Mutations at the interface of a nanobody and a Maritalea sugar phosphotransferase

Target, protein-N(Pi)-phosphohistidine–sugar phosphotransferase from Maritalea, possibly a single domain: MEIAQILASKAIVPCAKVTCKRQLLQLAAERASEVVGLDAHQIFETLKEREQLGSTGLGDGIAIPHGKLKGLDGVHCILIRLEHGIEFEAVDDKPVDLAFVLLAPQGSGADHLKALSRIARLTRTPGLMERLRKMQSAEDIHEFLTREAEETNAA

Starting nanobody: QVQLQESGGGLVQAGGSLRLSCTASGRTQPFLGMGWFRQAPGKEREFVATVYLLLVSPDYADSVKGRFTISRDNAKNTVYLQMNSLKPEDTAVYYCAAGDDYEGYSEEDYDYWGQGTQVTVSS

A model of the two together, with the target as the first chain:
Amino acid sequence: MEIAQILASKAIVPCAKVTCKRQLLQLAAERASEVVGLDAHQIFETLKEREQLGSTGLGDGIAIPHGKLKGLDGVHCILIRLEHGIEFEAVDDKPVDLAFVLLAPQGSGADHLKALSRIARLTRTPGLMERLRKMQSAEDIHEFLTREAEETNAA
Amino acid sequence: QVQLQESGGGLVQAGGSLRLSCTASGRTQPFLGMGWFRQAPGKEREFVATVYLLLVSPDYADSVKGRFTISRDNAKNTVYLQMNSLKPEDTAVYYCAAGDDYEGYSEEDYDYWGQGTQVTVSS
């Protein structure tokens, strides 16, 4: 499962101003609601409940907030790049400025896990996220991720 | 270079307990999955338990559910296996495994392996 299959250009927020984890999850839920047509409050509660069990901040400014939803038609990713990093309780205690928010249908099983694995491997590819941080628009970011995912598909 | 080192194995009476630990060196980033496999003499290596960085619940083989508990300390890059109510059939070499894949039931899902630690459960 490649990231281009689950991350539409409209699901990319290339420059967001939030000040805390809660605001980030709220923004993610609002954008996801626009993308998938489900209730934003439902999406937010799902992301919050998962995050309360332990931070999804992987280090190096990256987080992968995630959750499962009733009524979702497939796996979806929302990408949010922040203007300034926020405290996220990440494993390396560094602020998070990139969030790959992953939403999956109830009972999706293997597809959900494959998407998490693929995103995590992509974000740990040397130099890749630093190049992403230099992109200007959602469309540029989307094209970049599509091309880089194909070039690093062995990962 | 990533290396995994198990410890905590030994000889124990049936009904007893042991705690295994495994520390990864050569990498500071936490692995997405860390787990335990075991191999009894003359048998294939089998899945025991795995715990994931971004997932809440660990997974266990049916034969150890309720008796074994896996946990991890991400700051130390260490995974633990608490083994209670041990039985002679738990006798095996226990291997620590780590990787960046969320499907961790097969050996192919892990990139790194330890040398193994012997657990022997006597009657």
């Amino acid at each position: 499962m490649e990231i281009a299959q689950i991350l539409a250009s409209k699901a990319i927020v290339p420059c967001a101003k939030v000040t805390c984890k809660r605001q980030l999850l709220q923004l993610a839920a609002e954008r996801a609601s626009e993308v998938v047509g489900l209730d934003a409050h439902q999406i937010f509660e799902t992301l919050k409940e998962r995050e309360q069990l332990g931070s999804t901040g992987l280090g190096d400014g990256i987080a992968i907030p995630h959750g499962k939803l009733k009524g979702l038609d497939g796996v979806h990713c929302i990408l949010i790049r922040l203007e300034h990093g926020i405290e996220f309780e990440a494993v390396d205690d560094k602020p998070v400025d990139l969030a790959f928010v992953l939403l999956a249908p109830q009972g999706s099983g293997a597809d959900h896990l494959k998407a998490l694995s693929r995103i995590a491997r992509l974000t740990r590819t040397p130099g890749l996220m630093e190049r992403l941080r230099k992109m200007q628009s959602a469309e540029d970011i989307h094209e970049f991720l599509t091309r880089e995912a194909e070039e690093t598909n062995a990962a | 270079q990533v290396q995994l080192q198990e410890s905590g194995g030994g000889l124990v009476q049936a009904g007893g307990s042991l705690r295994l630990s495994c520390t990864a060196s050569g990498r500071t980033q936490p692995f997405l999955g860390m787990g335990w496999f075991r191999q009894a003499p003359g048998k294939e290596r089998e899945f025991v338990a795995t715990v994931y960085l971004l997932l809440v619940s660990p997974d266990y083989a049916d034969s150890v559910k309720g008796r074994f508990t896996i946990s991890r300390d991400n700051a130390k890059n260490t995974v633990y296996l608490q083994m209670n109510s041990l039985k002679p059939e738990d006798t095996a070499v226990y291997y620590c495994a780590a990787g960046d894949d969320y499907e961790g039931y097969s050996e192919e899902d892990y990139d790194y392996w330890g040398q193994g630690t012997q657990v022997t459960v006597s009657s």

The target site comprises helical residues Arg50, Leu53, Leu113, Lys114, Leu116, Ser117, Ala120, Arg121 and Arg124, strand residue His66, and loop residues Ser55 to Asp60, Ile64 and Val91. All structures and binding effects are computed, not measured. Numbering is sequential along each chain. Each mutant derives from, and is compared with, the best design so far, called the reference.

With Pro30Val, Phe31Ile, Leu55Tyr and Tyr102His together, predicted binding suffers greatly. In the reference, binder Pro30 rests on target Val91, while binder Leu55 and Tyr102 both cover target Leu113. The mutant has no reliable pose, so the loss cannot be traced to any one contact.

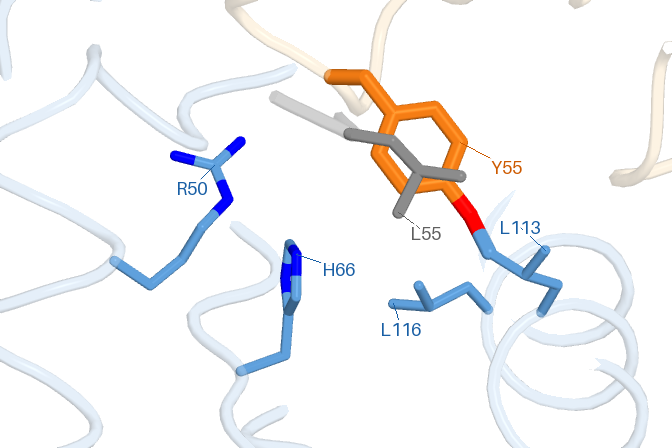
Leu55Tyr near target Arg50, His66, Leu113 and Leu116, with the old side chain gray, the new one orange and target residues blue. Only one of the repeated predictions is pictured each time, with dashes for its possible hydrogen bonds; some don't hold up in repeat predictions, and the text doesn't count them.

The next mutant combines Pro30Ser, Leu55Asp, Val56Thr and Tyr102Arg, and modelled binding worsens. Its placement is uncertain. Polar or charged groups replace side chains that lay against target Val91, Leu113 and Leu53, plausibly a poor match for these hydrophobic residues.

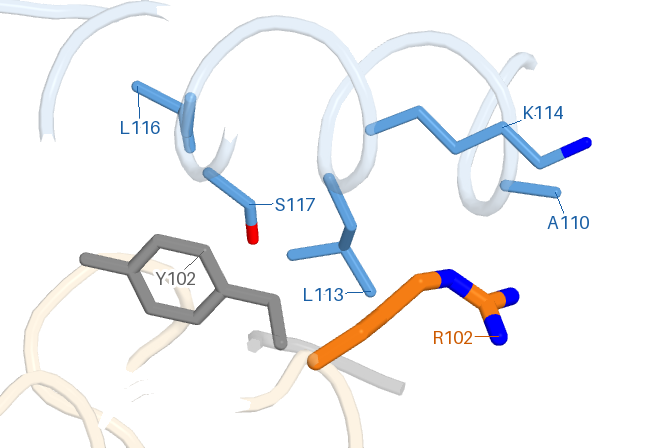
Tyr102Arg near target Leu113, Lys114, Leu116 and Ser117.

The predicted effect of Leu53Glu with Asp100Trp is strongly unfavorable. No dependable pose emerges. Tryptophan cannot keep the salt bridge from binder Asp100 to target Arg124, and glutamate brings charge to a position that packed against target Leu58. Either could contribute.

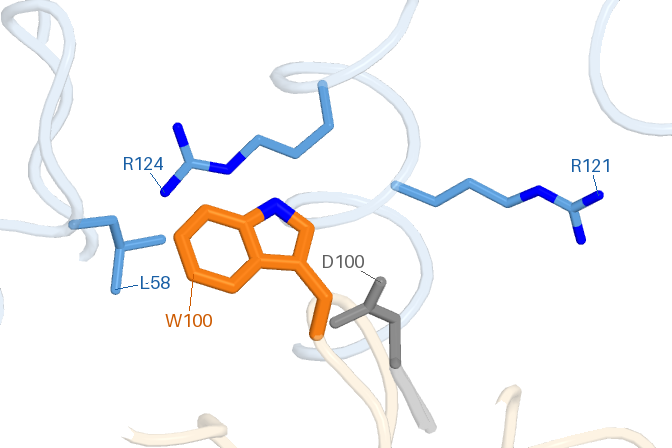
Asp100Trp with target Leu58, Arg121 and Arg124.

In the Pro30Glu mutant, predicted recognition of the target is poorer than in the reference. Besides touching target Val91, the proline hydrogen-bonds through its backbone to target Arg124. The mutant's contacts are unresolved, but the rigid ring may hold CDR1 in a shape that glutamate, despite its complementary charge, does not.

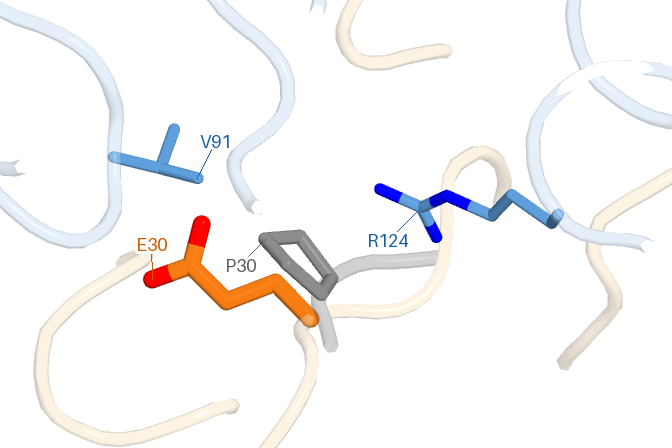
Pro30Glu with target Val91 and Arg124.

As far as modelled binding goes, the combination of Leu32Ile, Leu54Gln, Tyr102Trp and Glu103Met is detrimental. The pose is again unreliable. Binder Leu54 ordinarily nestles among target Thr56, Leu58 and Ile64, where a polar amide may fit poorly, though its share of the loss is unknown.

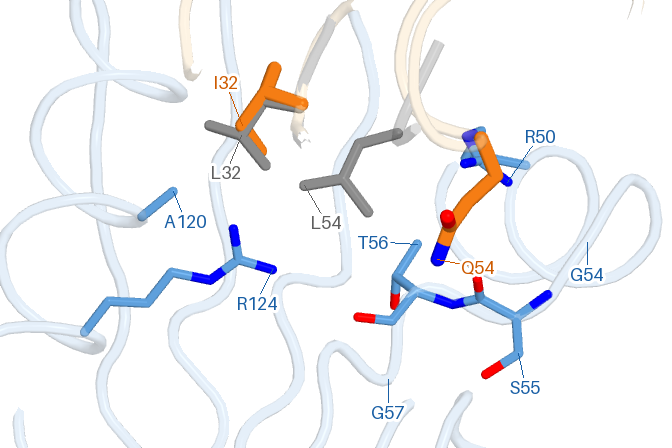
Leu54Gln and Leu32Ile, laid onto the reference pose, near target Arg50, Thr56, Ala120 and Arg124.

With Gln29Leu and Tyr102Phe, predicted binding improves, and this mutant becomes the reference. Binder residue 29 trades a hydrogen bond to target Asp60 for packing against Gly59, Asp60 and Arg124. Binder Phe102 loses contact with target Leu113 but still lies on Leu116 and Ser117, keeping its backbone hydrogen bond to the serine. Binder Asp100 loses its backbone bond to target Arg121. Less polar side chains may suit these surfaces, but the two mutations cannot be credited separately.

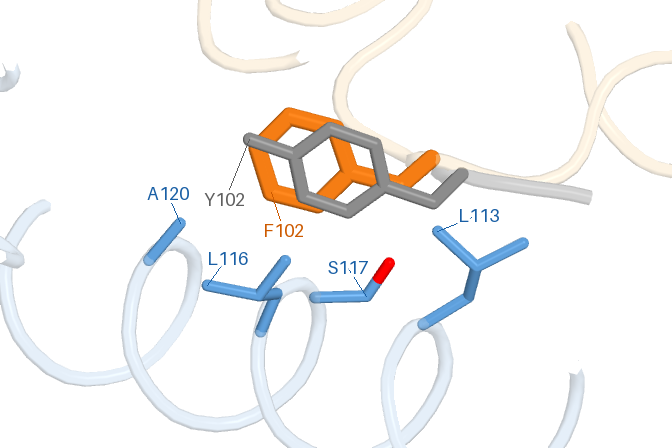
Tyr102Phe with target Leu113, Leu116, Ser117 and Ala120.

Leu29Phe, Leu54Thr, Leu55Ile and Phe102Tyr are tested together, and computed binding worsens sharply. The model cannot place this mutant with confidence. Threonine offers less hydrophobic surface to target Leu58 and Ile64, and tyrosine restores the hydroxyl at binder position 102, but neither effect is isolated.

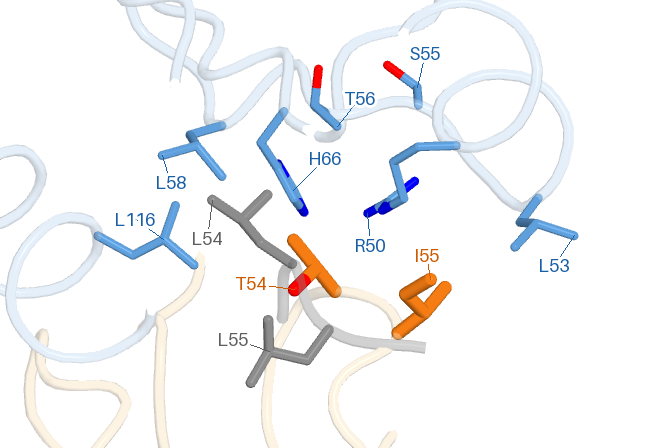
Leu54Thr and Leu55Ile near target Arg50, Thr56, Leu58 and His66.

The predicted effect of Leu53Ile with Leu54Trp is unfavorable. Binder residue 53 remains marginal to the interface. Binder Trp54 keeps the leucine's contacts and also reaches target Leu116, while binder Asn74 gains target Val91 and binder Leu55 loses target Leu113. The large ring may displace its neighbors; added contact evidently need not mean a better fit.

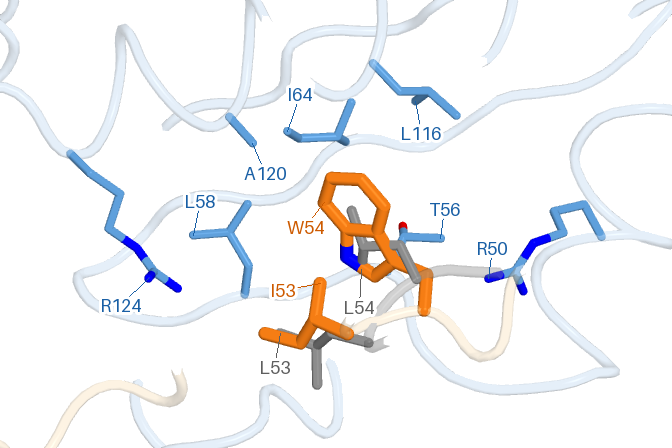
Leu54Trp and Leu53Ile near target Thr56, Leu58, Ile64 and Leu116.

In the Leu29Asn mutant, predicted recognition is about equal to that of the reference, which is retained. Asparagine packs against target Arg124 but no longer against Gly59 or Asp60. Binder Asn74 meets target Val91 and binder Asp100 regains its backbone bond to target Arg121, perhaps in compensation.

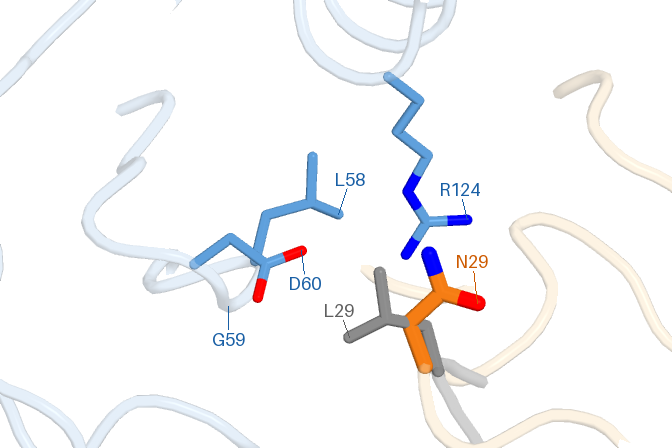
Leu29Asn with target Leu58, Gly59, Asp60 and Arg124.

For modelled binding, Leu29Met is detrimental. Methionine likewise keeps only target Arg124, with no gain elsewhere. Its longer, flexible chain may cost more to immobilize, though the contacts alone do not settle the cause.

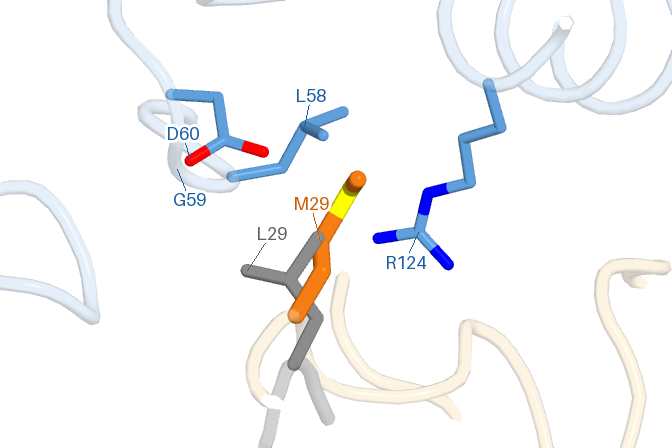
Leu29Met with target Leu58, Gly59, Asp60 and Arg124.

With Leu54Ile, predicted binding improves, giving a new reference. Like leucine, isoleucine packs against target Thr56, Leu58 and Ile64 and bonds through its backbone to Arg50, while binder Leu55 loses its packing on target Leu113. These contacts do not explain the gain. A hydrophobic side chain of the same size, branched nearer the backbone, may simply fit more closely.

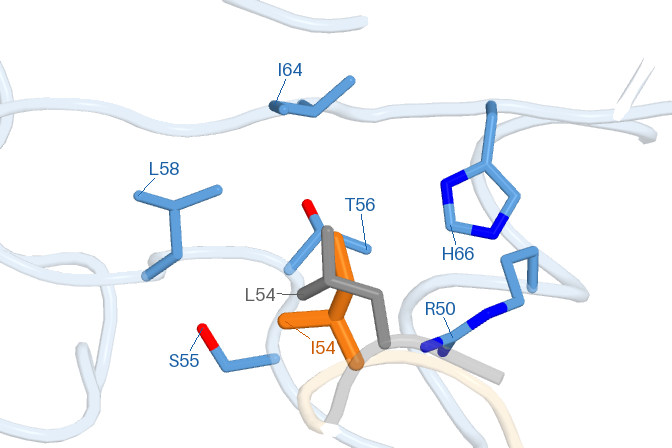
Leu54Ile with target Arg50, Thr56, Leu58 and Ile64.

Glu103Ile is examined alone, and computed binding holds about level, so the mutation is not adopted. The glutamate only grazes target Leu113, Lys114 and Ser117, whereas isoleucine packs against Ser117 as binder Phe102 ceases to. Binder Leu32 gains target Leu58 and binder Asp100 packs against target Arg124, without net benefit.

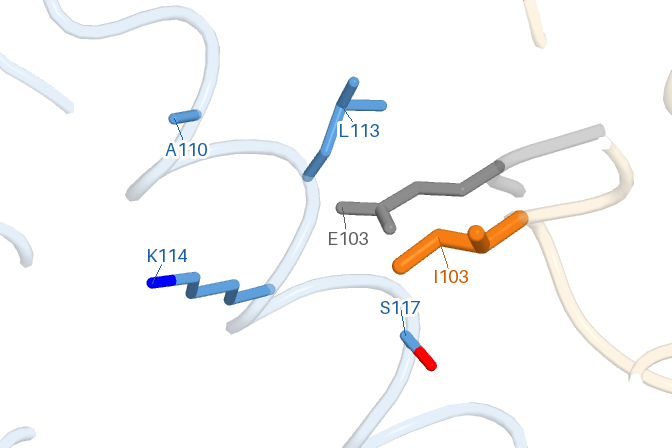
Glu103Ile with target Ala110, Leu113, Lys114 and Ser117.

The predicted effect of Leu55Trp, Val56Ser, Asp101Tyr and Phe102Gly is unfavorable. Binder Trp55 gains packing on target Leu113 and Leu116, and binder Tyr101 exchanges a hydrogen bond to target Ser117 for packing on Arg121. However, binder Ser56 leaves target Arg50 and Leu53, and binder Gly102 has only a backbone bond to target Ser117 where the ring covered Leu116, Ser117 and Ala120. The lost packing probably outweighs the gains.

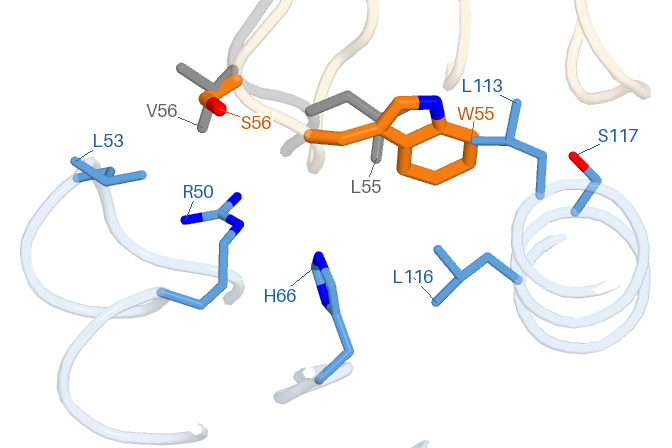
Leu55Trp and Val56Ser near target Arg50, Leu53, Leu113 and Leu116.

In the Leu29Thr mutant, predicted recognition roughly matches that of the reference, and leucine stays. Threonine, like asparagine, retains only target Arg124. Packing against target Gly59 and Asp60 therefore appears dispensable.

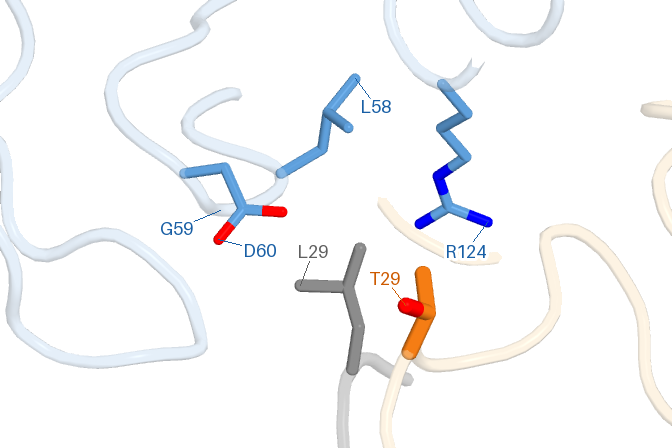
Leu29Thr with target Leu58, Gly59, Asp60 and Arg124.

As far as modelled binding goes, the set Leu53Ala, Gly99Lys, Glu103Ile and Tyr105Leu is highly beneficial, and it becomes the reference. Binder Ile103 now packs against target Leu113, Lys114 and Ser117. Binder Ala53 gives up packing on target Leu58 and Val91, and binder Leu32 again reaches Leu58. Binder positions 99 and 105 make no lasting target contact before or after. Because Glu103Ile alone is neutral, the gain requires at least one of the other mutations, which may reshape the loops so that the isoleucine seats more fully.

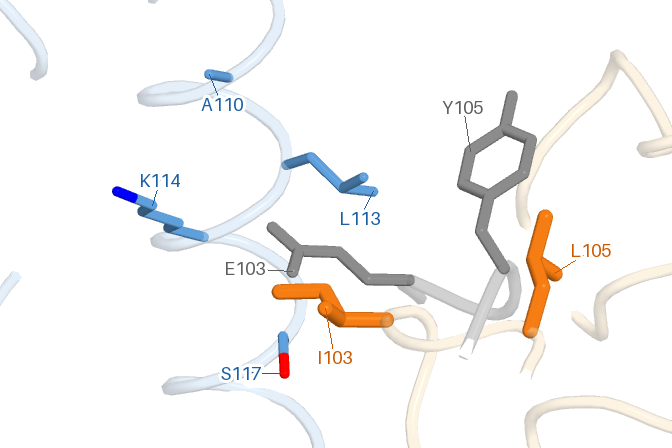
Glu103Ile and Tyr105Leu, shown with target Ala110, Leu113, Lys114 and Ser117.

With Ile54Leu, Val56Leu, Lys99Gly and Phe102Tyr, predicted binding suffers greatly. Binder Leu54 additionally touches target His66 and Leu116, but binder Leu56 only brushes target Arg50, and binder Tyr102 moves from target Leu116, Ser117 and Ala120 to Lys114. Binder Tyr52 and Asp101 gain packing, while binder Leu32 loses target Leu58 and Arg124 and binder Asn74 loses target Val91. This suggests a shift of the whole interface, attributable to no single mutation.

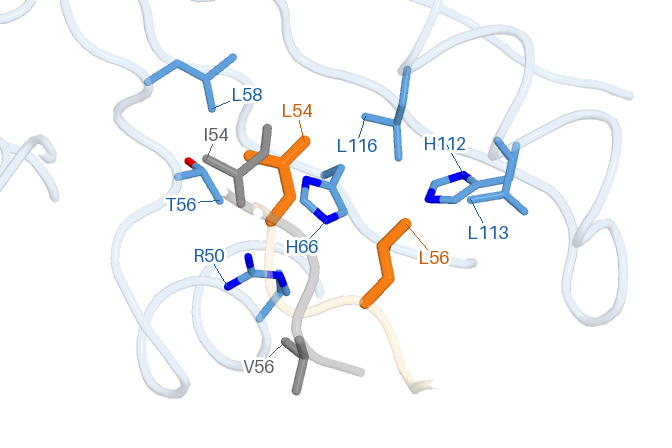
Ile54Leu and Val56Leu near target Arg50, Leu58, His66 and Leu116.

The best design carries Gln29Leu, Leu53Ala, Leu54Ile, Gly99Lys, Tyr102Phe, Glu103Ile and Tyr105Leu. It has a confidently modelled interface and is predicted to bind far better than the starting nanobody.

Final sequence: QVQLQESGGGLVQAGGSLRLSCTASGRTLPFLGMGWFRQAPGKEREFVATVYAILVSPDYADSVKGRFTISRDNAKNTVYLQMNSLKPEDTAVYYCAAKDDFIGLSEEDYDYWGQGTQVTVSS

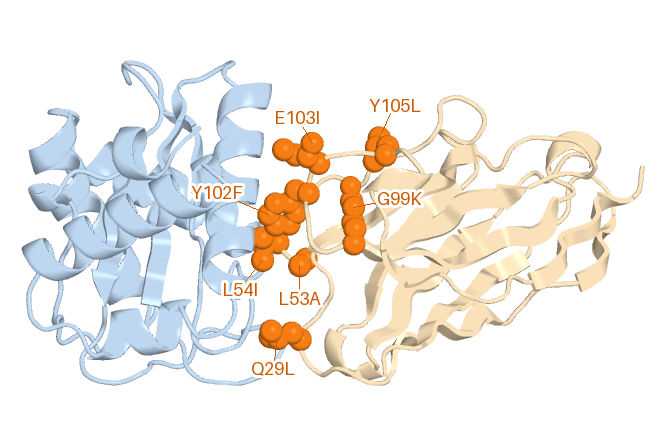
The final complex, with the target pale blue, the binder pale orange and side chains that differ from the start as orange spheres.

The predictions favor a largely hydrophobic binder surface with a few polar anchors. In CDR2, Ile54 suits target Thr56, Leu58 and Ile64, and Val56 lies against target Arg50 and Leu53. In CDR3, Phe102 covers target Leu116, Ser117 and Ala120, while Asp100 pairs with target Arg124 and Asp101 hydrogen-bonds to target Ser117. Binder Ile103 covers target Leu113 and Lys114, with a benefit seen only alongside binder Ala53, Lys99 and Leu105. In CDR1, Pro30 meets target Val91, Leu32 spans target Leu58, Ala120 and Arg124, and position 29 accepts leucine, asparagine or threonine.

The predictions disfavor methionine at binder position 29 and glutamate at 30. On the weaker evidence of combined mutations, they also disfavor polar or bulky residues at 54, replacing Val56 or Asp100, and exchanging Phe102 for tyrosine or glycine.